Designing a minibinder against a Styela clava translation initiation factor

The target is eukaryotic translation initiation factor 4 gamma 2-like isoform X2 from Styela clava, possibly a single domain of it.

Target sequence: MDLTFDLYTDPGFIIVLVSCSLDHITKHSSLAEGIERTQNPLREIKEKERQLLVEIKPVLQKFLHDKPKLQLYALYAVQVFCCNKEFPKGLLLRLFKGLYEEDVVDGRLTMCGRKMLMNSIVERGRHCFR

Starting binder: MLTPRELARPTIAQAASMLRALGLSPEETRRELDRLRREVSRLLERAGEMSPPEFRRELRALAYEIAADAARRVIRRISRR

This is the structural model for those sequences.
């Protein structure tokens, strides 16, 4: 796919947009200083996580609305983000669920993203299994 | 195949559209586009030293970085309520 003139649908931009959003959301909630990635965060922390996602969702929707291929890249970006943070407890599923419940991505795509993630992790034998 | 200048124009126009979609004001968009135009002008001065694919990659990288920087700023601003 040649995207020389189509920055709107550039997968690289979507990955940056989503990664930047997740970094902001989690730094101010579930990955804030003093919260260990191996712990299930307190309910109030998870509520803050979702509140921040709701505040950001209009921007995400402007680029992802009705674009299933870009929505899949967004879910991939969530996967990569969580992997880079060594899969903080429950984070991936909460973010997938949040994106679905806030109508940023189609629910069918979150099922595909979870399957793709699980297969990739198993095949690579990385500590991300944990 | 488009010349460097012919490729630069639509790329800048697309960046402008993306900046507005991100929610930058008209004035913020103008400032970012002026910065992009300056970077593109510097790139055009070097276009003769590049293959067409190299020029395209550099041009896309410039426009991409402007949009990415704007996205980071907008995201931080939205969440600061």
């Amino acid at each position: 796919m040649d995207l020389t003139f189509d920055l709107y649908t550039d997968p690289g931009f979507i990955i940056v947009l989503v990664s930047c959003s997740l970094d902001h959301i989690t730094k101010h909630s579930s990955l804030a200083e003093g919260i260990e990635r191996t712990q299930n965060p307190l309910r109030e922390i998870k509520e803050k996580e979702r509140q921040l996602l709701v505040e950001i969702k209009p921007v995400l929707q402007k680029f992802l609305h009705d674009k299933p291929k870009l929505q899949l890249y967004a879910l991939y970006a969530v996967q990569v983000f969580c992997c880079n943070k060594e899969f903080p407890k429950g984070l991936l599923l909460r973010l997938f669920k949040g994106l679905y419940e806030e109508d940023v991505v189609d629910g069918r795509l979150t099922m595909c993203g979870r399957k793709m993630l699980m297969n990739s992790i198993v095949e690579r034998g990385r500590h991300c299994f944990r | 195949m488009l010349t460097p200048r012919e490729l630069a124009r639509p790329t800048i126009a697309q960046a402008a559209s993306m900046l507005r979609a991100l929610g930058l004001s008209p004035e913020e968009t103008r400032r970012e586009l002026d910065r992009l135009r300056r970077e593109v002008s510097r790139l055009l001065e070097r276009a003769g030293e590049m293959s067409p694919p190299e020029f395209r990659r550099e041009l896309r990288a410039l426009a991409y970085e402007i949009a990415a920087d704007a996205a980071r700023r907008v995201i931080r601003r939205i969440s600061r309520r």

All structures and binding outcomes here are computed predictions, and none is a measurement.

1. What happens when the binder's leucine 2 goes to phenylalanine, arginine 56 to phenylalanine, arginine 72 to histidine and valine 74 to leucine? Leu2 sits in a loop without a lasting contact. In helix 3, Arg72 rests on target Cys20, while Arg56 and Val74 graze target Thr4 and Val59. Result: The variant badly underperforms the starting design in silico. No reliable complex emerges, and no single replacement can be blamed. The starting design remains the baseline.

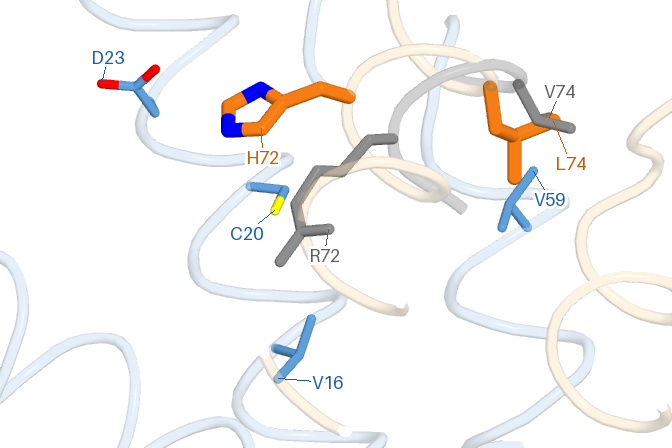
Arginine 72 to histidine and valine 74 to leucine near target Val16, Cys20, Asp23 and Val59, with old side chains gray, new ones orange and target residues blue. Only one of the repeated predictions is pictured each time, with dashes for its possible hydrogen bonds; the text follows the consensus of the predictions, so the two can differ.

2. How does the binder respond to leucine 7 to lysine, alanine 67 to valine, arginine 72 to alanine and isoleucine 78 to arginine? Leu7, in helix 1, touches target Thr4. The others, in helix 3, meet target Phe13, Cys20 and Glu55 respectively. Result: The set is predicted to impair binding severely and is dropped. The binder's placement becomes uncertain, leaving no contacts to interpret.

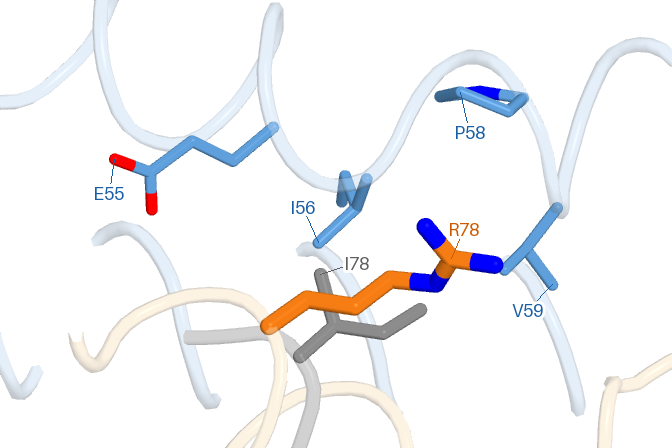
Isoleucine 78 to arginine, with target Glu55, Ile56, Pro58 and Val59.

3. What follows from leucine 7 to phenylalanine, glutamine 14 to asparagine, isoleucine 75 to glutamine and arginine 81 to tyrosine? Leu7 touches target Thr4, and Gln14, also in helix 1, hydrogen-bonds to the backbone of target Phe5 and Leu7. Ile75 in helix 3 lies against target Cys20, His24 and Ile56; terminal Arg81 has no steady partner. Result: This variant comes out far behind in the prediction, with no trustworthy bound arrangement, and is discarded. A shortened hydrogen-bonding side chain or a polar group at a greasy site could each contribute.

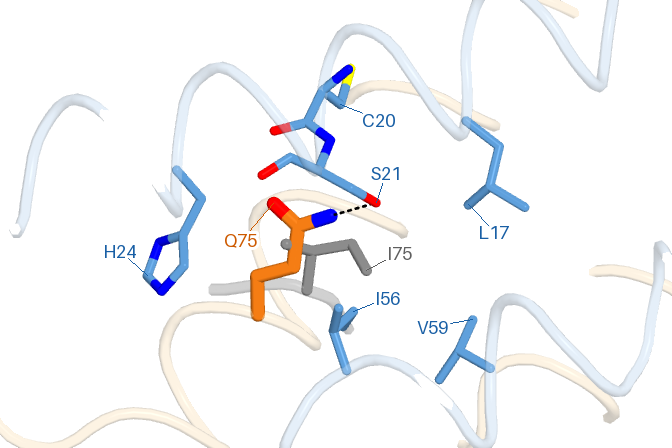
Isoleucine 75 to glutamine, with target Leu17, Cys20, Ser21, His24, Ile56 and Val59.

4. What does arginine 72 to methionine do alone? The binder's arginine lies against target Cys20. Result: Predicted binding is greatly impaired, and Arg72 stays. The complex can no longer be modelled with confidence. Methionine is also long and flexible, so arginine's charged, hydrogen-bonding tip may matter, though the Cys20 contact does not show why.

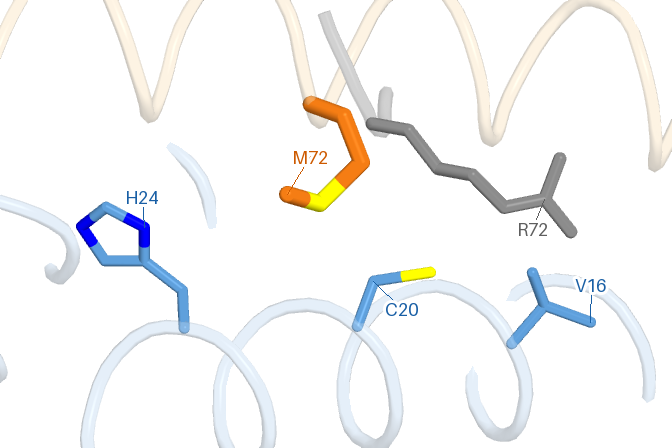
Arginine 72 to methionine, with target Val16, Cys20 and His24.

5. What is the effect of methionine 18 to valine? Met18, in helix 1, nestles against target Leu7, Tyr8 and Phe13. Result: Valine outperforms the baseline by a wide margin in silico and is carried forward. It keeps those partners and adds target Phe63. Binder Ala67 now reaches target Leu7, and binder Ile78 forms a backbone hydrogen bond with target His24, although some other contacts lapse. A compact, branched side chain probably lets the helices settle better onto this hydrophobic patch.

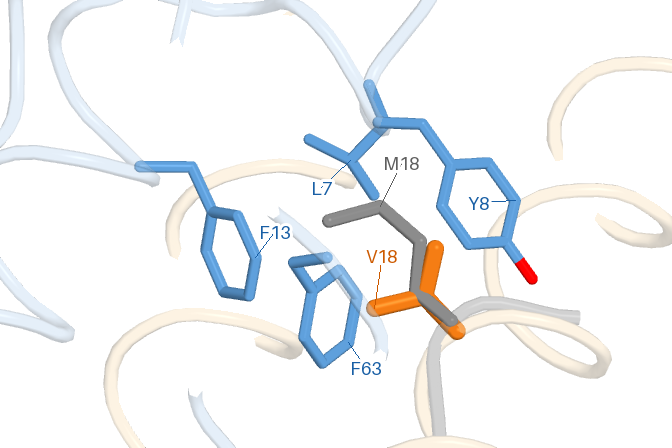
Methionine 18 to valine, with target Leu7, Tyr8, Phe13 and Phe63.

6. How does isoleucine 75 to leucine compare? In the current baseline, Ile75 touches target Leu17, Cys20, His24 and Ile56, with a backbone hydrogen bond to His24. Result: Leucine falls far behind in the prediction, so isoleucine stays. The Leu17 contact and that bond disappear, as does binder Ser17's side-chain bond to target Tyr8. Since the two side chains are isomers, the site appears sensitive to shape as well as greasiness.

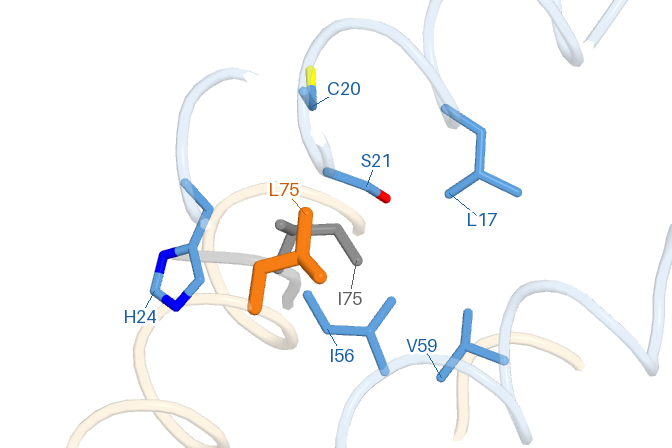
Isoleucine 75 to leucine, with target Leu17, Cys20, Ser21, His24, Ile56 and Val59.

7. What comes of serine 17 to arginine, arginine 56 to proline, arginine 60 to leucine and serine 79 to arginine? Ser17 in helix 1 hydrogen-bonds to target Tyr8. In helix 3, Arg56 has no lasting partner, Arg60 touches target Phe5 and pairs with Asp10, and Ser79 hydrogen-bonds to target Glu55. Result: The combination is predicted to impair binding greatly and is not kept. Arg17 gains a salt bridge to target Asp6, but the bonds to Tyr8, Asp10 and Glu55 go. Proline may also distort the helix; these effects cannot be separated.

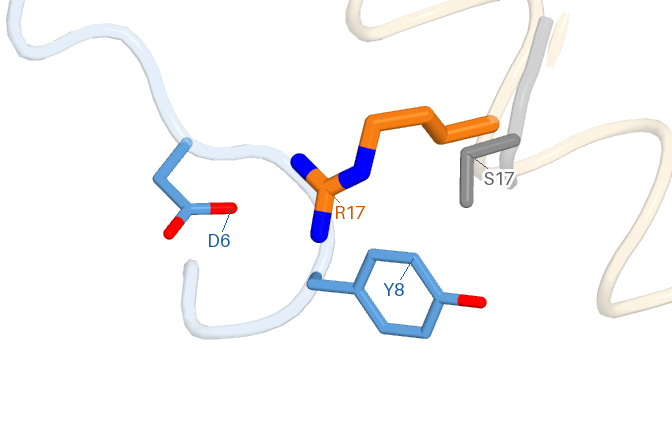
Serine 17 to arginine, with target Asp6 and Tyr8.

8. What about leucine 7 to histidine? In this baseline, the binder's Leu7 only brushes target Thr4. Result: The two designs come out about level in the prediction, and leucine is retained. His7 finds no steady partner, which suggests that the light touch on Thr4 is dispensable.

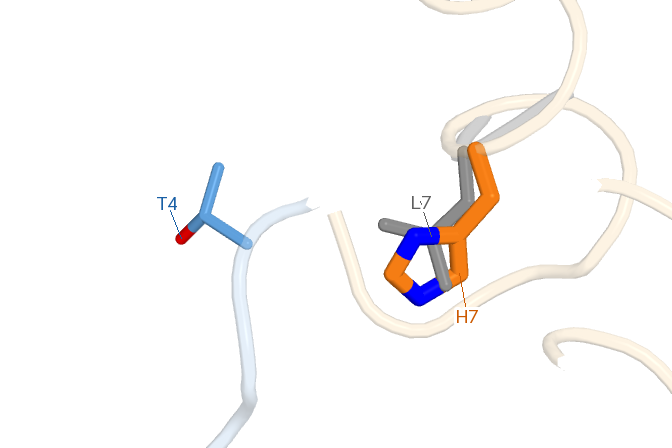
Leucine 7 to histidine, with target Thr4.

9. What does threonine 11 to tyrosine change? Thr11, in helix 1, leans on target Phe5. Result: Predicted binding is essentially unchanged, and the baseline stands. Tyr11 also meets Phe5, while binder Gln14 trades side-chain packing on target Leu7 for Phe5. The position seems to have room for a ring without profiting from it.

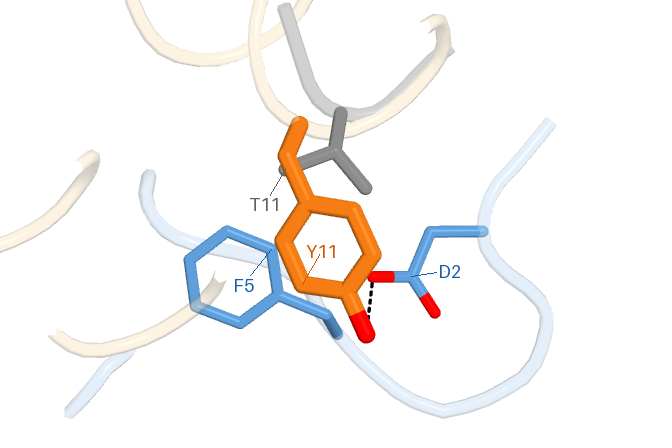
Threonine 11 to tyrosine, with target Asp2 and Phe5.

10. How does leucine 22 to phenylalanine fare? Leu22, in helix 1, sits against target Phe13 and Phe63. Result: It underperforms heavily in silico and is rejected. No dependable bound structure is found. One possible reason is that a rigid ring crowds a space that accommodates leucine.

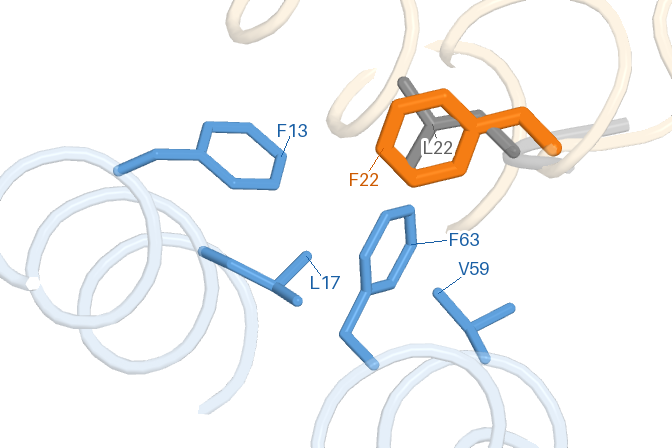
Leucine 22 to phenylalanine, with target Phe13, Leu17, Val59 and Phe63.

11. What happens with isoleucine 75 to threonine? The binder's isoleucine spans target Leu17, Cys20, His24 and Ile56. Result: Threonine is predicted to impair binding and is not adopted. It touches Cys20 and Ser21 and keeps the backbone bond to His24, but no longer reaches Leu17 or Ile56. Threonine shares isoleucine's branching near the backbone, which may explain why it costs less than leucine, yet it is probably too small and polar to fill the site.

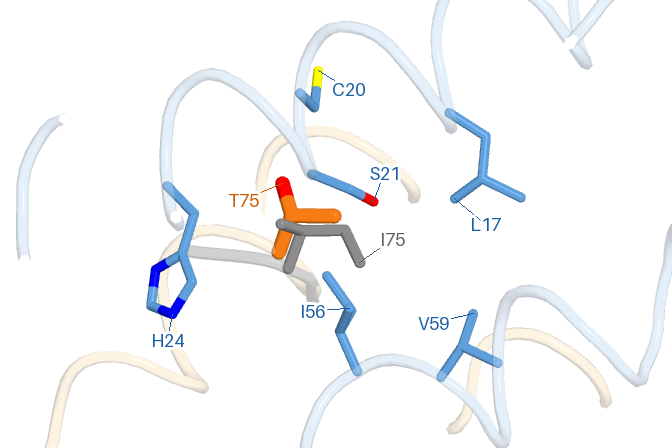
Isoleucine 75 to threonine, with target Leu17, Cys20, Ser21, His24, Ile56 and Val59.

12. What is the joint effect of proline 10 to methionine, glutamine 14 to asparagine, alanine 63 to lysine and arginine 72 to isoleucine? Pro10 in helix 1 has no regular partner, and Gln14 bonds to the backbone of target Phe5 and Leu7. In helix 3, Ala63 touches target Phe5 and Arg72 target Cys20. Result: The variant trails far behind in the prediction and is set aside. Met10 reaches target Met1, Lys63 pairs with target Asp10, and Ile72 still touches Cys20. However, Asn14 loses the bond to Leu7, and binder Ser17 lets go of target Tyr8. Those losses may outweigh the gains, though no replacement is isolated.

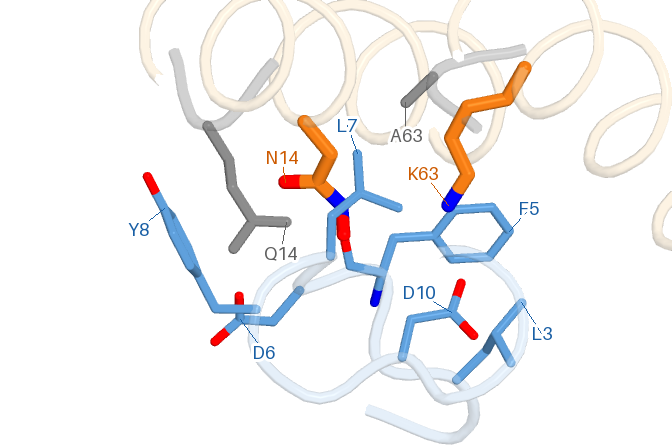
Glutamine 14 to asparagine and alanine 63 to lysine, with target Leu3, Phe5, Asp6, Leu7, Tyr8 and Asp10.

13. What does leucine 7 to alanine do? The binder's leucine makes only a glancing contact with target Thr4. Result: Alanine underperforms in silico, so Leu7 remains. Ala7 has no stable partner, but neither did the tolerated histidine, and the contacts do not clearly explain the difference. Some bulk here may help support the binder.

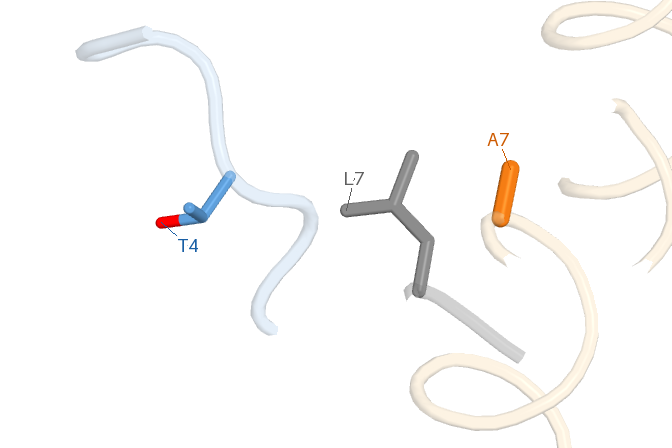
Leucine 7 to alanine, with target Thr4.

14. What follows from serine 79 to tyrosine? Ser79, near the end of helix 3, hydrogen-bonds to target Glu55. Result: Tyrosine comes out behind in the prediction and is not kept. Its ring meets target His24, Leu52 and Ile56, and it bonds to the Leu52 backbone. Meanwhile the Glu55 bond goes, as do the backbone bonds from binder Ile75 and Ile78 to His24. The large side chain may displace the helix end.

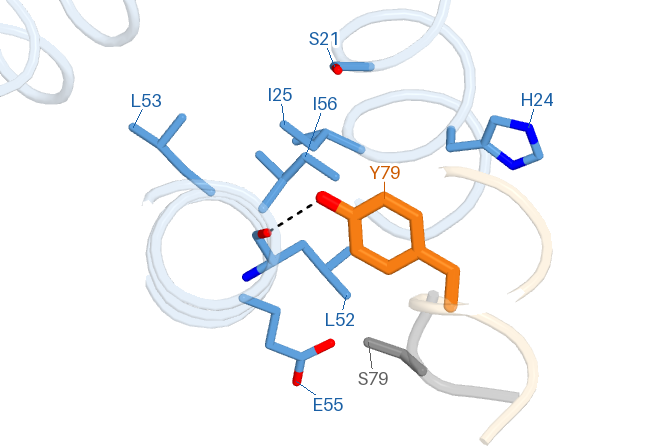
Serine 79 to tyrosine, with target Ser21, His24, Leu52, Glu55 and Ile56.

15. How does alanine 71 to isoleucine perform? Ala71, in helix 3, just skims target Phe13, Leu17 and Cys20. Result: The replacement is predicted to improve binding and joins the baseline. Ile71 sits against target Val16, Leu17 and Cys20, while binder Tyr64 gains contact with Val16 and a hydrogen bond to target Asp10. Binder Arg60 loses its salt bridge to Asp10. The larger side chain likely fills a hydrophobic gap that alanine leaves open.

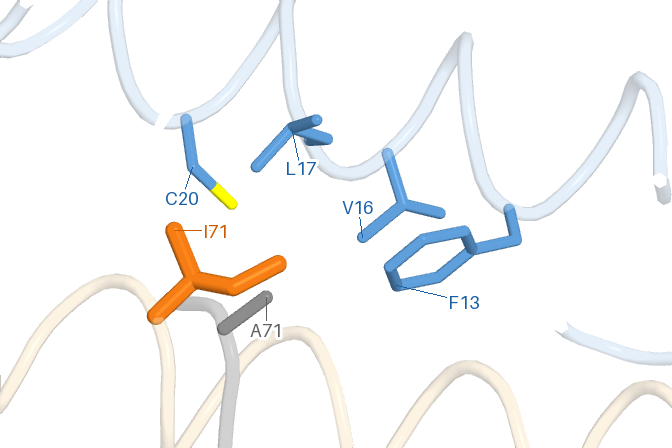
Alanine 71 to isoleucine, with target Phe13, Val16, Leu17 and Cys20.

16. What results from serine 17 to leucine, leucine 24 to phenylalanine, arginine 60 to glutamate and valine 74 to glutamate? Ser17 bonds to target Tyr8 through both side chain and backbone, and loop residue Leu24 has no steady contact. Arg60 touches target Phe5, and Val74 grazes target Val59. Result: The set underperforms in silico, leaving the baseline as it is. Leu17 keeps the backbone bond but has no hydroxyl to supply the other. Binder Gln14 also loses its bond to Phe5. Weaker anchoring to this target loop is a plausible cause, though not traceable to one replacement.

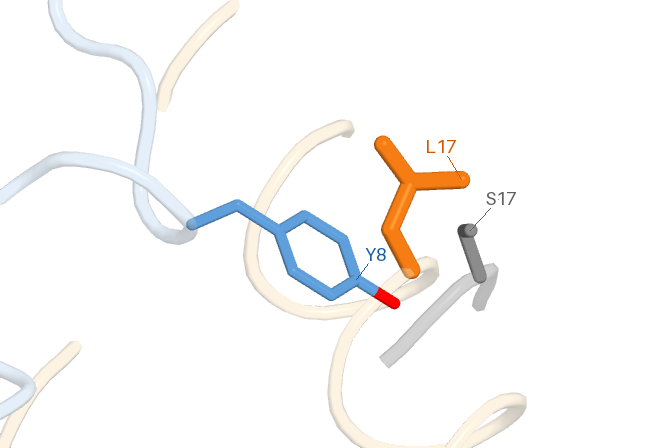
Serine 17 to leucine, with target Tyr8.

17. What happens with methionine 1 to arginine, alanine 15 to serine, glutamate 28 to aspartate and arginine 56 to alanine? Terminal Met1 and Arg56 in helix 3 both brush target Leu3. Ala15 in helix 1 skims target Leu7, and Glu28 in helix 2 has no lasting partner. Result: The variant comes out ahead in the prediction, and all four replacements enter the baseline. Ala56 and binder Leu7 now rest against Leu3, and binder Ser79 against target His24. Ser15 still skims target Leu7, while Arg1 and Asp28 make no steady contact. A smaller residue at 56 may let Leu3 approach, but the credit belongs to the set.

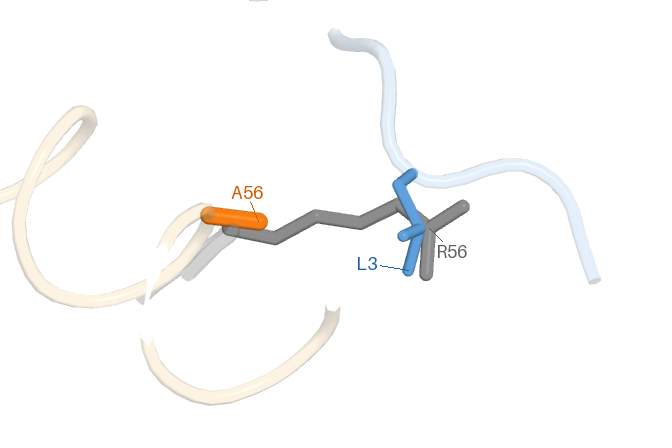
Arginine 56 to alanine, with target Leu3.

18. What does alanine 67 to methionine bring? Ala67, in helix 3, lies against target Phe13. Result: The prediction shows no appreciable change, and alanine stays. Met67 keeps Phe13 and adds target Leu7, while binder Tyr64 loses its contact with that leucine. One contact seems simply to replace another.

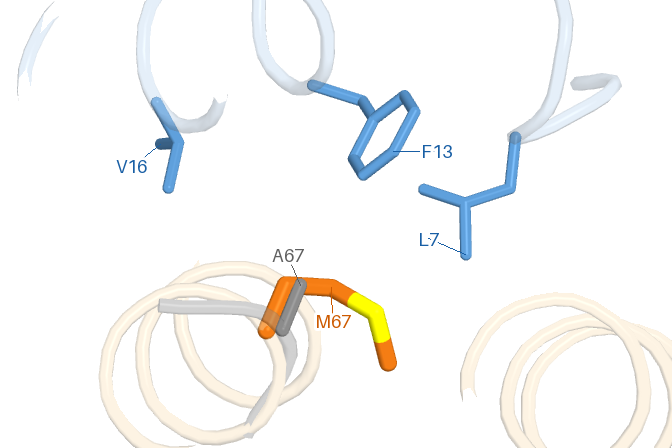
Alanine 67 to methionine, with target Leu7, Phe13 and Val16.

The best design is the baseline from trial 17, which carries Val18, Ile71, Arg1, Ser15, Asp28 and Ala56. It far outperforms the starting design in silico, and its interface is predicted with confidence.

Final binder: RLTPRELARPTIAQSASVLRALGLSPEDTRRELDRLRREVSRLLERAGEMSPPEFARELRALAYEIAADAIRRVIRRISRR

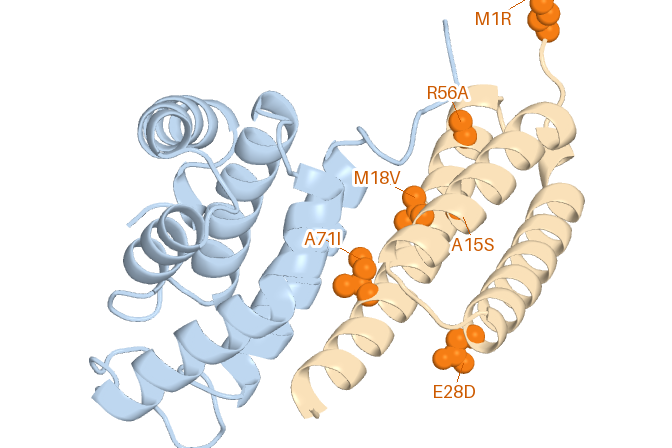
The whole final complex, with the target pale blue, the binder pale orange and side chains that differ from the start as orange spheres.

For this target, the predictions favor well-fitted aliphatic side chains on binder helices 1 and 3. Val18 suits the patch formed by target Leu7, Tyr8, Phe13 and Phe63, with binder Leu22 alongside. Ile71 covers target Val16, Leu17 and Cys20, and Ile75 meets target Ser21, His24 and Ile56. Binder Tyr64, never varied, bridges target Asp10, Phe13 and Val16, and position 72 favors arginine beside Cys20.

The predictions also favor keeping binder Gln14 and Ser17, which hydrogen-bond to the target loop from Phe5 to Tyr8, although both were replaced only in combinations. Small residues suit position 79 and possibly 56. Extra bulk at 11 or 67 brings no predicted gain. The replacements to avoid, by these predictions, are phenylalanine at 22, tyrosine at 79, leucine or threonine at 75, methionine at 72 and alanine at 7.